The target was a PqqD family protein with the sequence: MPGLQLQNRVVVNPAVLSTAVDGSVVLMDIESGRYFGFDPIATDIWTAIAQPCTIDSLCQDLAARYDAPIEQIRISVLAFLTDLQRKKLIEISPE

The starting design was a 72-residue minibinder: SPKTRRTVKLRPLEDGGWGQYWANFLRSSSDEIVKSILEKIKDYFNKELIDERIIDIEFDRDKFELTLTFEN

A model of the two together, with the target as the first chain:
């Protein structure tokens, strides 16, 4: 089955409680009984997908912010979002 | 309707550095810093919650466990 692609739209799962504290995002998943937090780069990604956006536009925004090669950003973002999808922390739309 | 209280216990996510990162940060911080951070978290979540409020969050350093008390 194909994985996530740049044209997919992603958004945070609205059922997950999350908040920003001192430059990190803390997530509390009441259903699974787990908590965790994001480092600054993961926090930027999470914040950016609070509203639906394409993975391509997310990668372009991060490339502008971090002055990093776009291809390296694409690889890292796709891997991270795939992990979030597996943990049911995000929702994917076809477009 | 009458107010009720419930508690929920949360443990860190075991299969990623994210759970370990935050749990380790809390454990290595002073009681004063932990209390301050948990108050900020409580206040922030209460802005988003609708039907209930978090009235307390405690951290158990030995168990890496957060205990949330809700009231509705």
């Amino acid at each position: 089955m194909p994985g996530l692609q740049l044209q997919n739209r992603v958004v945070v799962n609205p059922a997950v409680l999350s908040t920003a504290v001192d430059g990190s995002v803390v997530l509390m998943d009441i259903e699974s009984g787990r908590y965790f937090g994001f480092d600054p780069i993961a926090t930027d990604i999470w914040t950016a997908i609070a509203q639906p956006c394409t993975i391509d536009s997310l990668c372009q925004d991060l490339a502008a912010r971090y002055d990093a090669p776009i291809e390296q950003i694409r690889i890292s973002v796709l891997a991270f979002l795939t992990d979030l999808q597996r943990k049911k922390l995000i929702e994917i739309s076809p477009e | 309707s009458p107010k009720t209280r419930r508690t929920v216990k949360l443990r860190p996510l075991e299969d990623g550095g994210w759970g370990q990162y935050w749990a380790n940060f809390l454990r290595s911080s002073s009681d004063e810093i932990v209390k301050s951070i948990l108050e900020k978290i409580k206040d922030y979540f209460n802005k988003e919650l609708i039907d209930e409020r978090i009235i307390d969050i405690e951290f158990d350093r030995d168990k890496f466990e957060l205990t949330l008390t809700f009231e509705n």

The site centred on the target's β-strands, where Leu17, Val26, Met28 and Tyr35 offered a largely hydrophobic surface. The binder's first strand paired with the backbone of target Gly33 and Tyr35, and its two helices and third strand packed nearby. The loop after the first strand reached toward a target helix bearing Phe80, Asp83 and Lys87. All structures and binding effects described here were computed, with none measured experimentally. Mutations always refer to the binder, and each mutant was made from the running best and compared with it.

The mutation p.Leu13Phe replaced a loop leucine that lay against target Arg34, Phe36 and Lys87 and formed a backbone hydrogen bond with Tyr35. It was predicted to be neutral and was not kept. Phenylalanine met the same side chains without the hydrogen bond, so the larger ring apparently offered no net advantage.

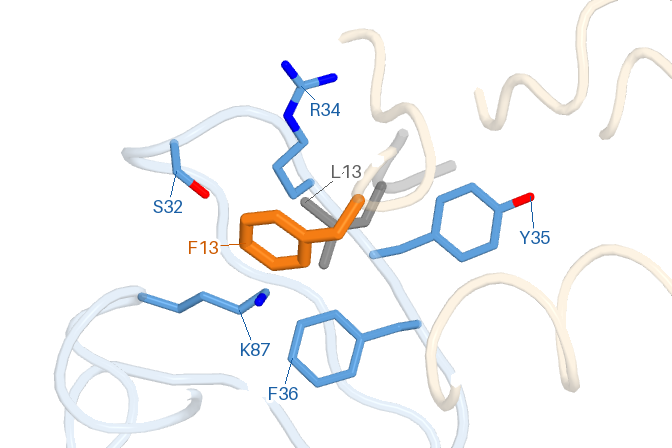
The p.Leu13Phe site, with the old side chain gray, the new one orange, and target residues including Arg34, Phe36 and Lys87 blue. Only one of the repeated predictions is pictured each time, with dashes for its possible hydrogen bonds; the discussion ignores those that don't recur across predictions.

In p.Trp18Ala, the loop gave up a tryptophan that touched target Phe36, Phe38, Phe80, Asp83, Leu84 and Lys87 and bonded to the Gly37 backbone. The result was a predicted gain, and this mutant became the running best. Alanine reached only target Phe80, but binder Leu26, Ile41 and Tyr44 picked up target Tyr35, Val26 and Val21, respectively. Removing the bulky indole may have let the helices settle more closely.

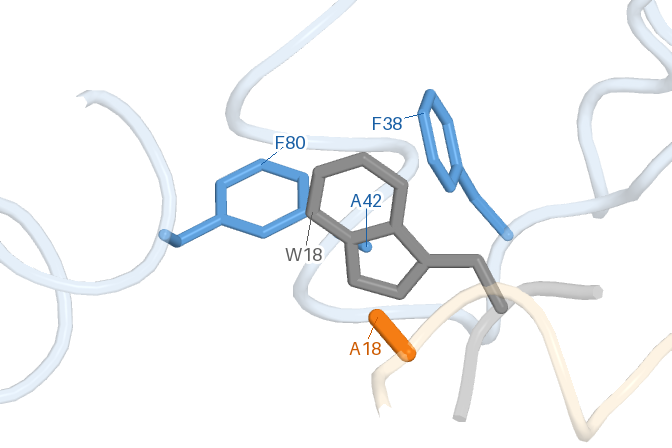
The p.Trp18Ala site near target Phe38, Ala42 and Phe80, with the old binder laid onto the new pose.

The mutant p.Leu10Ile altered a first-strand residue nestled among target Met28, Ile30, Gly33, Arg34 and Tyr35. It was predicted to be strongly deleterious and was discarded. No reliable bound arrangement emerged. Isoleucine branches closer to the backbone than leucine does, and that shape may have fitted poorly where the strands met.

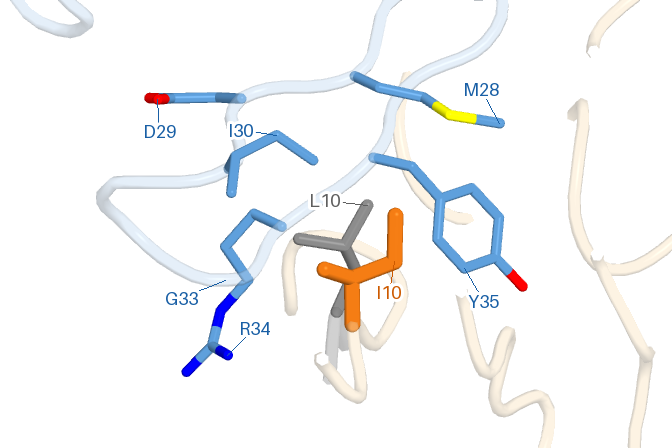
The p.Leu10Ile mutation beside target Met28, Ile30, Gly33 and Tyr35.

Both helices were changed in p.Trp22Phe/p.Tyr44Met. The tryptophan had covered target Val26, Tyr35, Phe36 and Gly37, and the tyrosine had rested on Thr19 and Val21. Predicted binding was essentially unchanged, so the running best stood. Phenylalanine retained target Val26 and Tyr35, and methionine retained Thr19, suggesting that the full reach of the original rings was dispensable.

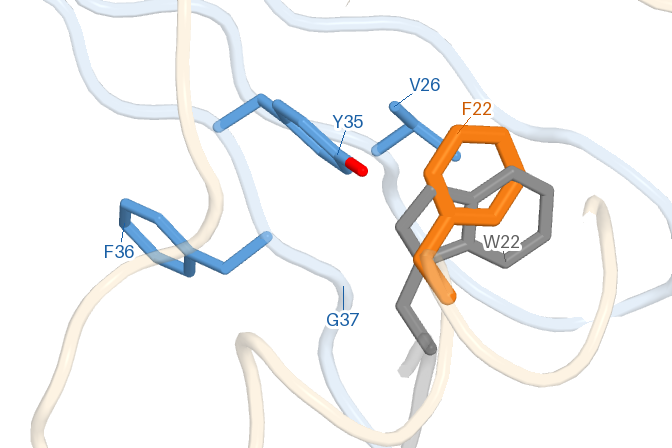
The p.Trp22Phe mutation against target Val26, Tyr35, Phe36 and Gly37.

The mutant p.Leu13Pro/p.Trp22Leu replaced the same tryptophan together with the loop leucine, which touched target Phe36 and Lys87 and bonded to the Tyr35 backbone. A large predicted gain followed, and both mutations were carried forward. Proline kept target Phe36, the new leucine kept Val26 and Tyr35, and binder Tyr21 gained a backbone hydrogen bond with target Gly37. A stiffer loop or a smaller helix residue could have favored that pairing, but their contributions were not separated.

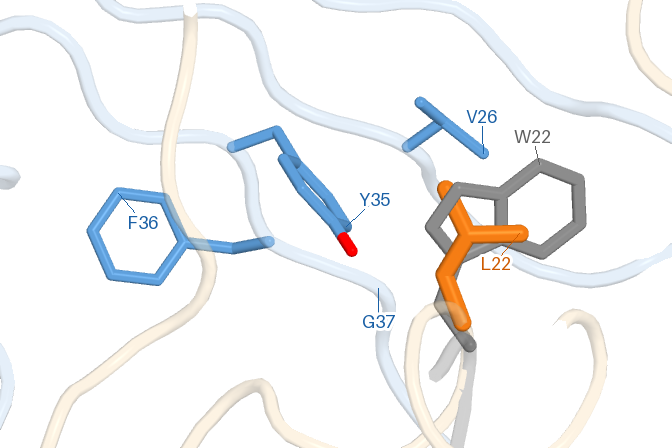
The p.Trp22Leu mutation against target Val26, Tyr35, Phe36 and Gly37.

In p.Ala23Arg/p.Phe45Tyr, the original alanine adjoined target Tyr35, while the phenylalanine, on the second helix, spanned target Leu17, Ser18, Thr19, Val26 and Met28. The pair was predicted to be neutral and was set aside. Arginine still touched target Tyr35, and the new tyrosine hydrogen-bonded to the backbone of Leu17, Val26 and Met28. Those bonds may only have repaid the cost of stripping water from the hydroxyl.

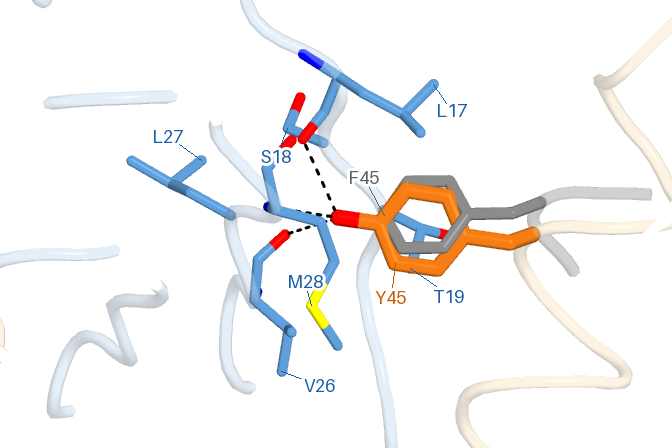
The p.Phe45Tyr mutation among target Leu17, Thr19, Val26 and Met28.

The combination p.Pro12Ala/p.Ala18Glu/p.Gln20His involved a loop proline lying on target Tyr35, a loop alanine contacting Phe80 and Asp83, and a first-helix glutamine that grazed Gly37. It brought neither a predicted gain nor a loss and was not adopted. The existing contacts persisted, and the backbone of binder Ala12 added a hydrogen bond to target Arg34. These positions seemed to tolerate varied side chains.

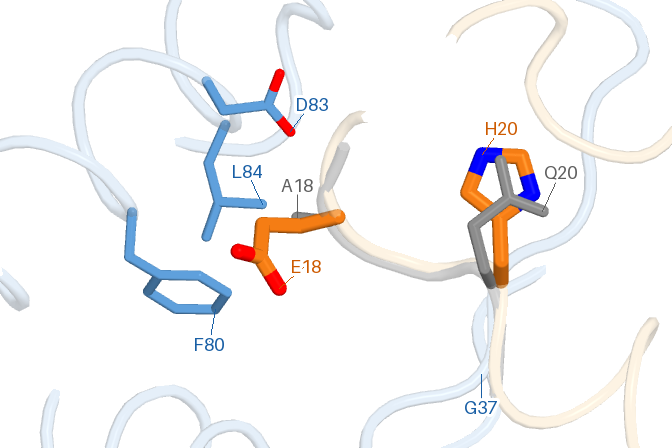
The p.Ala18Glu and p.Gln20His mutations near target Gly37, Phe80, Asp83 and Leu84.

Adjacent loop residues were replaced in p.Pro13Val/p.Glu14Asp: the proline had leaned on target Phe36, and the glutamate had formed a salt bridge with Arg34. This mutant was predicted to be deleterious and was dropped. Valine restored contact with target Lys87 and the backbone bond to Tyr35, but aspartate scarcely reached Arg34. The shorter acid, a more flexible loop, or both could have been responsible.

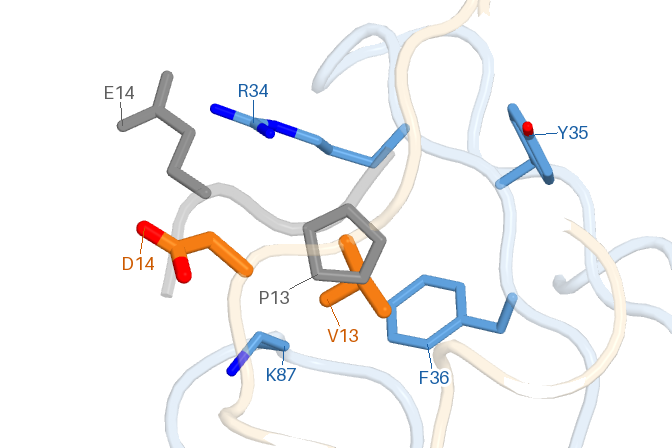
The p.Pro13Val and p.Glu14Asp mutations beside target Arg34, Tyr35, Phe36 and Lys87.

The mutation p.Ile41Glu put a charge on the second helix, where isoleucine had touched target Val26. Its predicted effect was neutral, and isoleucine stayed. Glutamate maintained the contact, perhaps through its methylene groups while the carboxylate remained in water.

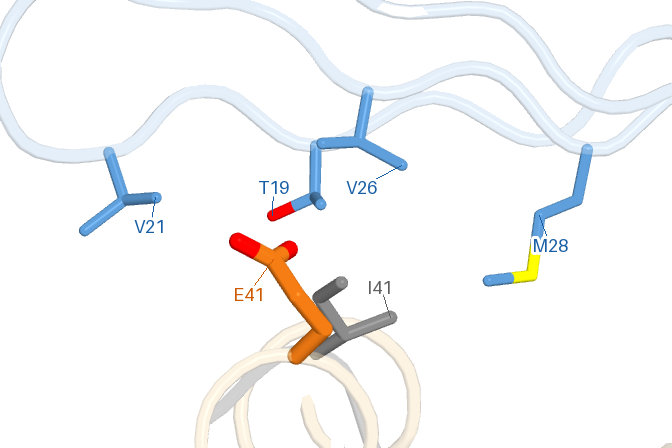
The p.Ile41Glu mutation near target Thr19, Val21, Val26 and Met28.

With p.Phe45Ser, a small polar residue replaced the ring spanning target Leu17, Ser18, Thr19, Val26 and Met28. The predicted loss was large, and the mutant was rejected. The complex could no longer be modelled with confidence, probably because serine was too short to cover this patch.

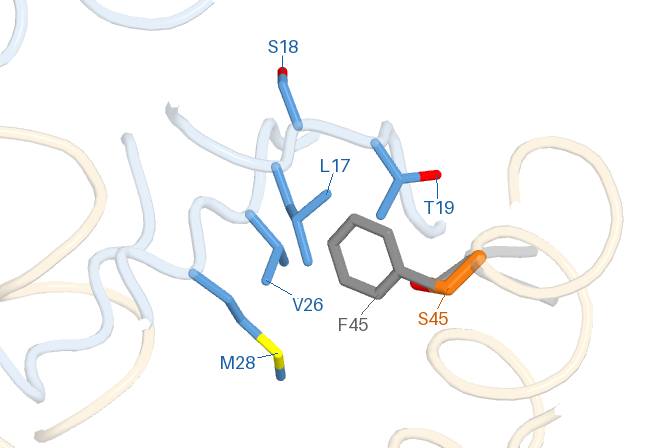
The p.Phe45Ser mutant laid onto the earlier design's pose, beside target Leu17, Thr19, Val26 and Met28.

The mutation p.Asp15Glu lengthened a loop aspartate that formed salt bridges with target Arg86 and Lys87 and also lay close to Asp83. It was predicted to be beneficial and entered the running best. Glutamate made no persistent target contact, while binder Pro13 gained one with target Tyr35. Relief of repulsion from target Asp83, or a small shift of the loop, may have outweighed the lost salt bridges.

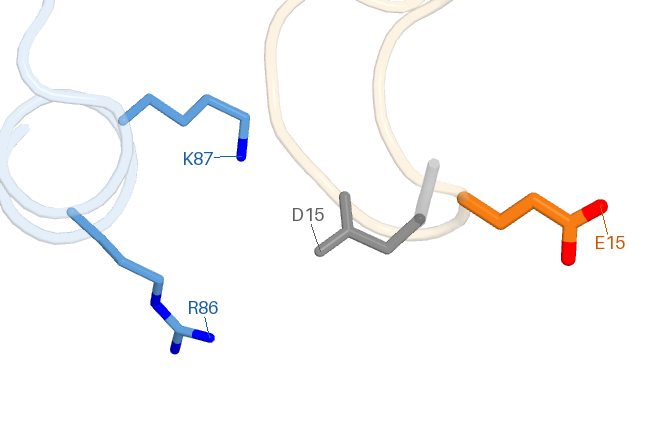
The p.Asp15Glu mutation with target Arg86 and Lys87.

In p.Ile37Tyr/p.Phe64Asn, the second-helix isoleucine had only brushed target Asp22, and the third-strand phenylalanine had bonded through its backbone to target Tyr35. The prediction was neutral, leaving the running best in place. The new tyrosine lay against target Val21 and hydrogen-bonded to its backbone, with no evident net benefit. Asparagine preserved the bond to target Tyr35, as suited a main-chain interaction.

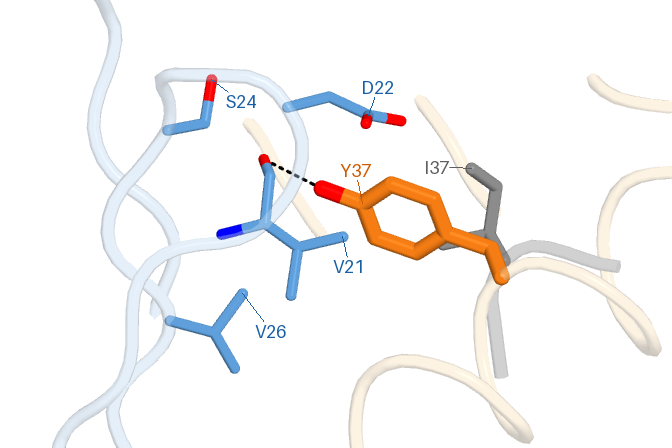
The p.Ile37Tyr mutation near target Val21, Asp22, Ser24 and Val26.

The mutant p.Leu26Gly/p.Tyr44Phe/p.Phe45Tyr changed a first-helix leucine at the edge of target Tyr35, a tyrosine over Thr19, Ala20 and Val21, and the phenylalanine on the Leu17 and Met28 patch. It was predicted to be strongly deleterious and went no further. Without a dependable pose, the cause remained uncertain. Binder Tyr45 had been tolerated earlier, so a helix loosened by glycine, the missing hydroxyl at position 44, or the combination seemed more likely.

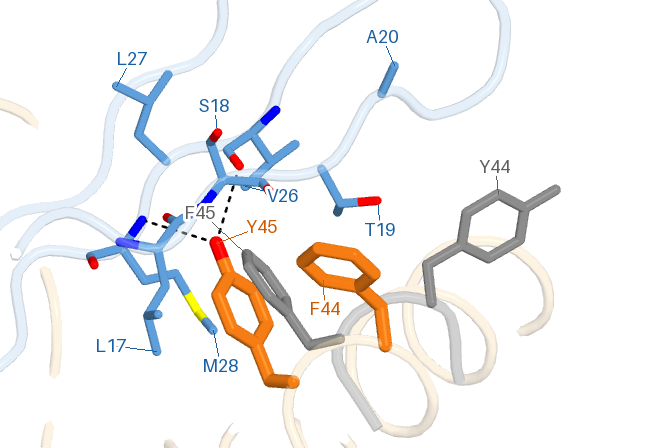
The p.Tyr44Phe and p.Phe45Tyr mutations with target Leu17, Thr19, Ala20, Val26 and Met28.

In p.Phe45Gln, an amide replaced the ring that covered target Leu17, Ser18, Thr19, Val26 and Met28. This was predicted to be neutral, and phenylalanine was retained. Glutamine lay along target Thr19 and Met28 and hydrogen-bonded to the Ser18 backbone, while binder Ile41 also reached target Met28. Set beside the serine result, this suggested that reach mattered more than aromaticity.

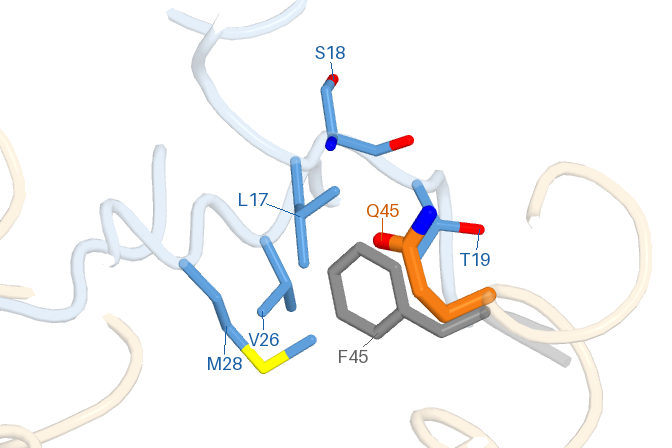
The p.Phe45Gln mutation among target Leu17, Ser18, Thr19 and Met28.

The mutation p.Leu10Pro replaced the strand leucine in contact with target Met28, Gly33, Arg34 and Tyr35. A large predicted loss ruled it out. No trustworthy complex was obtained. Proline lacks an amide hydrogen and restricts the backbone, so it plausibly distorted the strand through which binder Arg11 paired with the target.

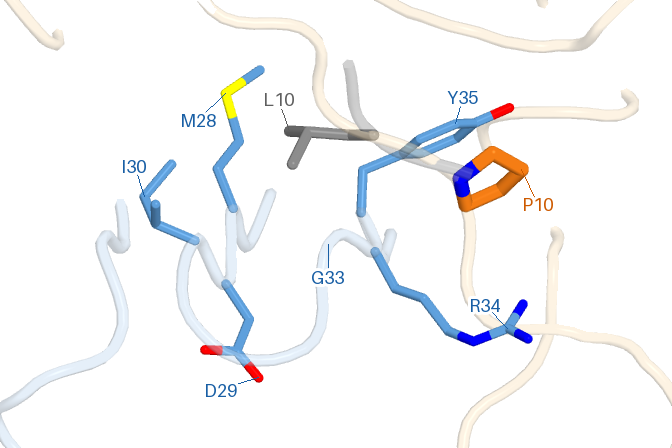
The p.Leu10Pro mutant laid onto the earlier design's pose, near target Met28, Gly33, Arg34 and Tyr35.

With p.Gly19Gln, a side chain was added to a loop glycine whose backbone bonded to that of target Gly37. The change was predicted to be deleterious, and glycine remained. Glutamine kept that bond, touched target Phe38 and Phe80, and hydrogen-bonded to Asp83 and Lys87. However, binder Arg11 and Pro12 lost contacts with target Arg34, as did binder Pro13 with target Tyr35. Accommodating the side chain may have displaced the other end of the loop.

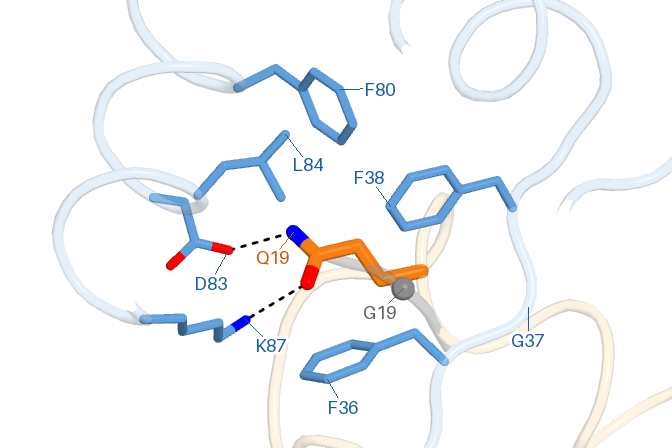
The p.Gly19Gln mutation among target Gly37, Phe38, Phe80, Asp83 and Lys87.

The combination p.Leu10Tyr/p.Ala18Glu/p.Ile37Tyr changed the leucine on target Met28, Gly33, Arg34 and Tyr35, the alanine on Phe80 and Asp83, and the isoleucine near Asp22. It yielded a predicted gain and became the running best. Binder Tyr10 kept the leucine's partners and added target Asp29, binder Glu18 preserved the alanine's contacts, and binder Tyr37 met target Val21. The latter two mutations had appeared in neutral mutants, making the broader packing of Tyr10 a plausible contributor, although no mutant isolated it.

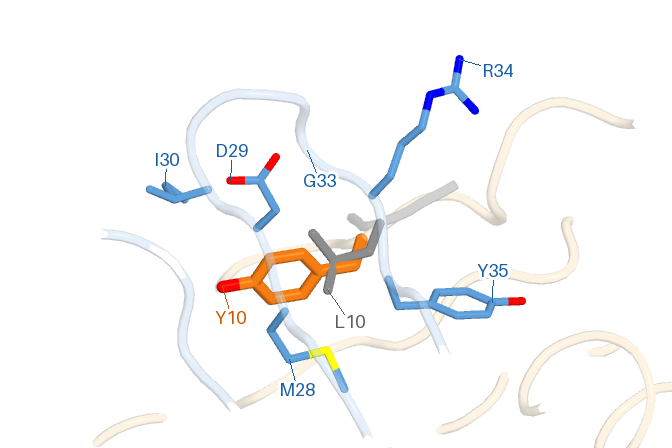
The p.Leu10Tyr mutation beside target Met28, Asp29, Gly33, Arg34 and Tyr35.

This mutant was the best overall, with a large predicted gain over the start and a confidently modelled interface. It carried p.Leu10Tyr/p.Leu13Pro/p.Asp15Glu/p.Trp18Glu/p.Trp22Leu/p.Ile37Tyr, giving the sequence: SPKTRRTVKYRPPEEGGEGQYLANFLRSSSDEIVKSYLEKIKDYFNKELIDERIIDIEFDRDKFELTLTFEN

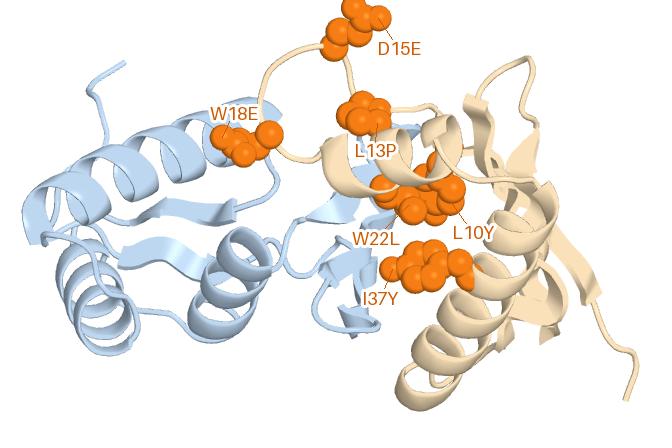
The whole final complex, with the target pale blue, the binder pale orange, and side chains that differ from the start as orange spheres.

Taken together, the predictions favored a binder that paired its backbone with target Gly33, Tyr35 and Gly37, here through binder Arg11, Gly19 and Tyr21, and covered the hydrophobic surface alongside. Binder position 10 suited leucine or tyrosine against target Met28 and Tyr35. Position 45 needed enough length to reach target Thr19 and Met28, as phenylalanine or glutamine provided. In and beside the loop, the favored pattern was Pro13 together with Leu22, a glutamate at 14 within reach of target Arg34, glutamate over aspartate at 15, and alanine or glutamate over tryptophan at 18. The predictions argued against isoleucine or proline at 10, serine at 45, glutamine at 19 and, less certainly, glycine at 26. Additional contacts at one position were a poor guide to predicted binding when they came at the expense of the surrounding fit.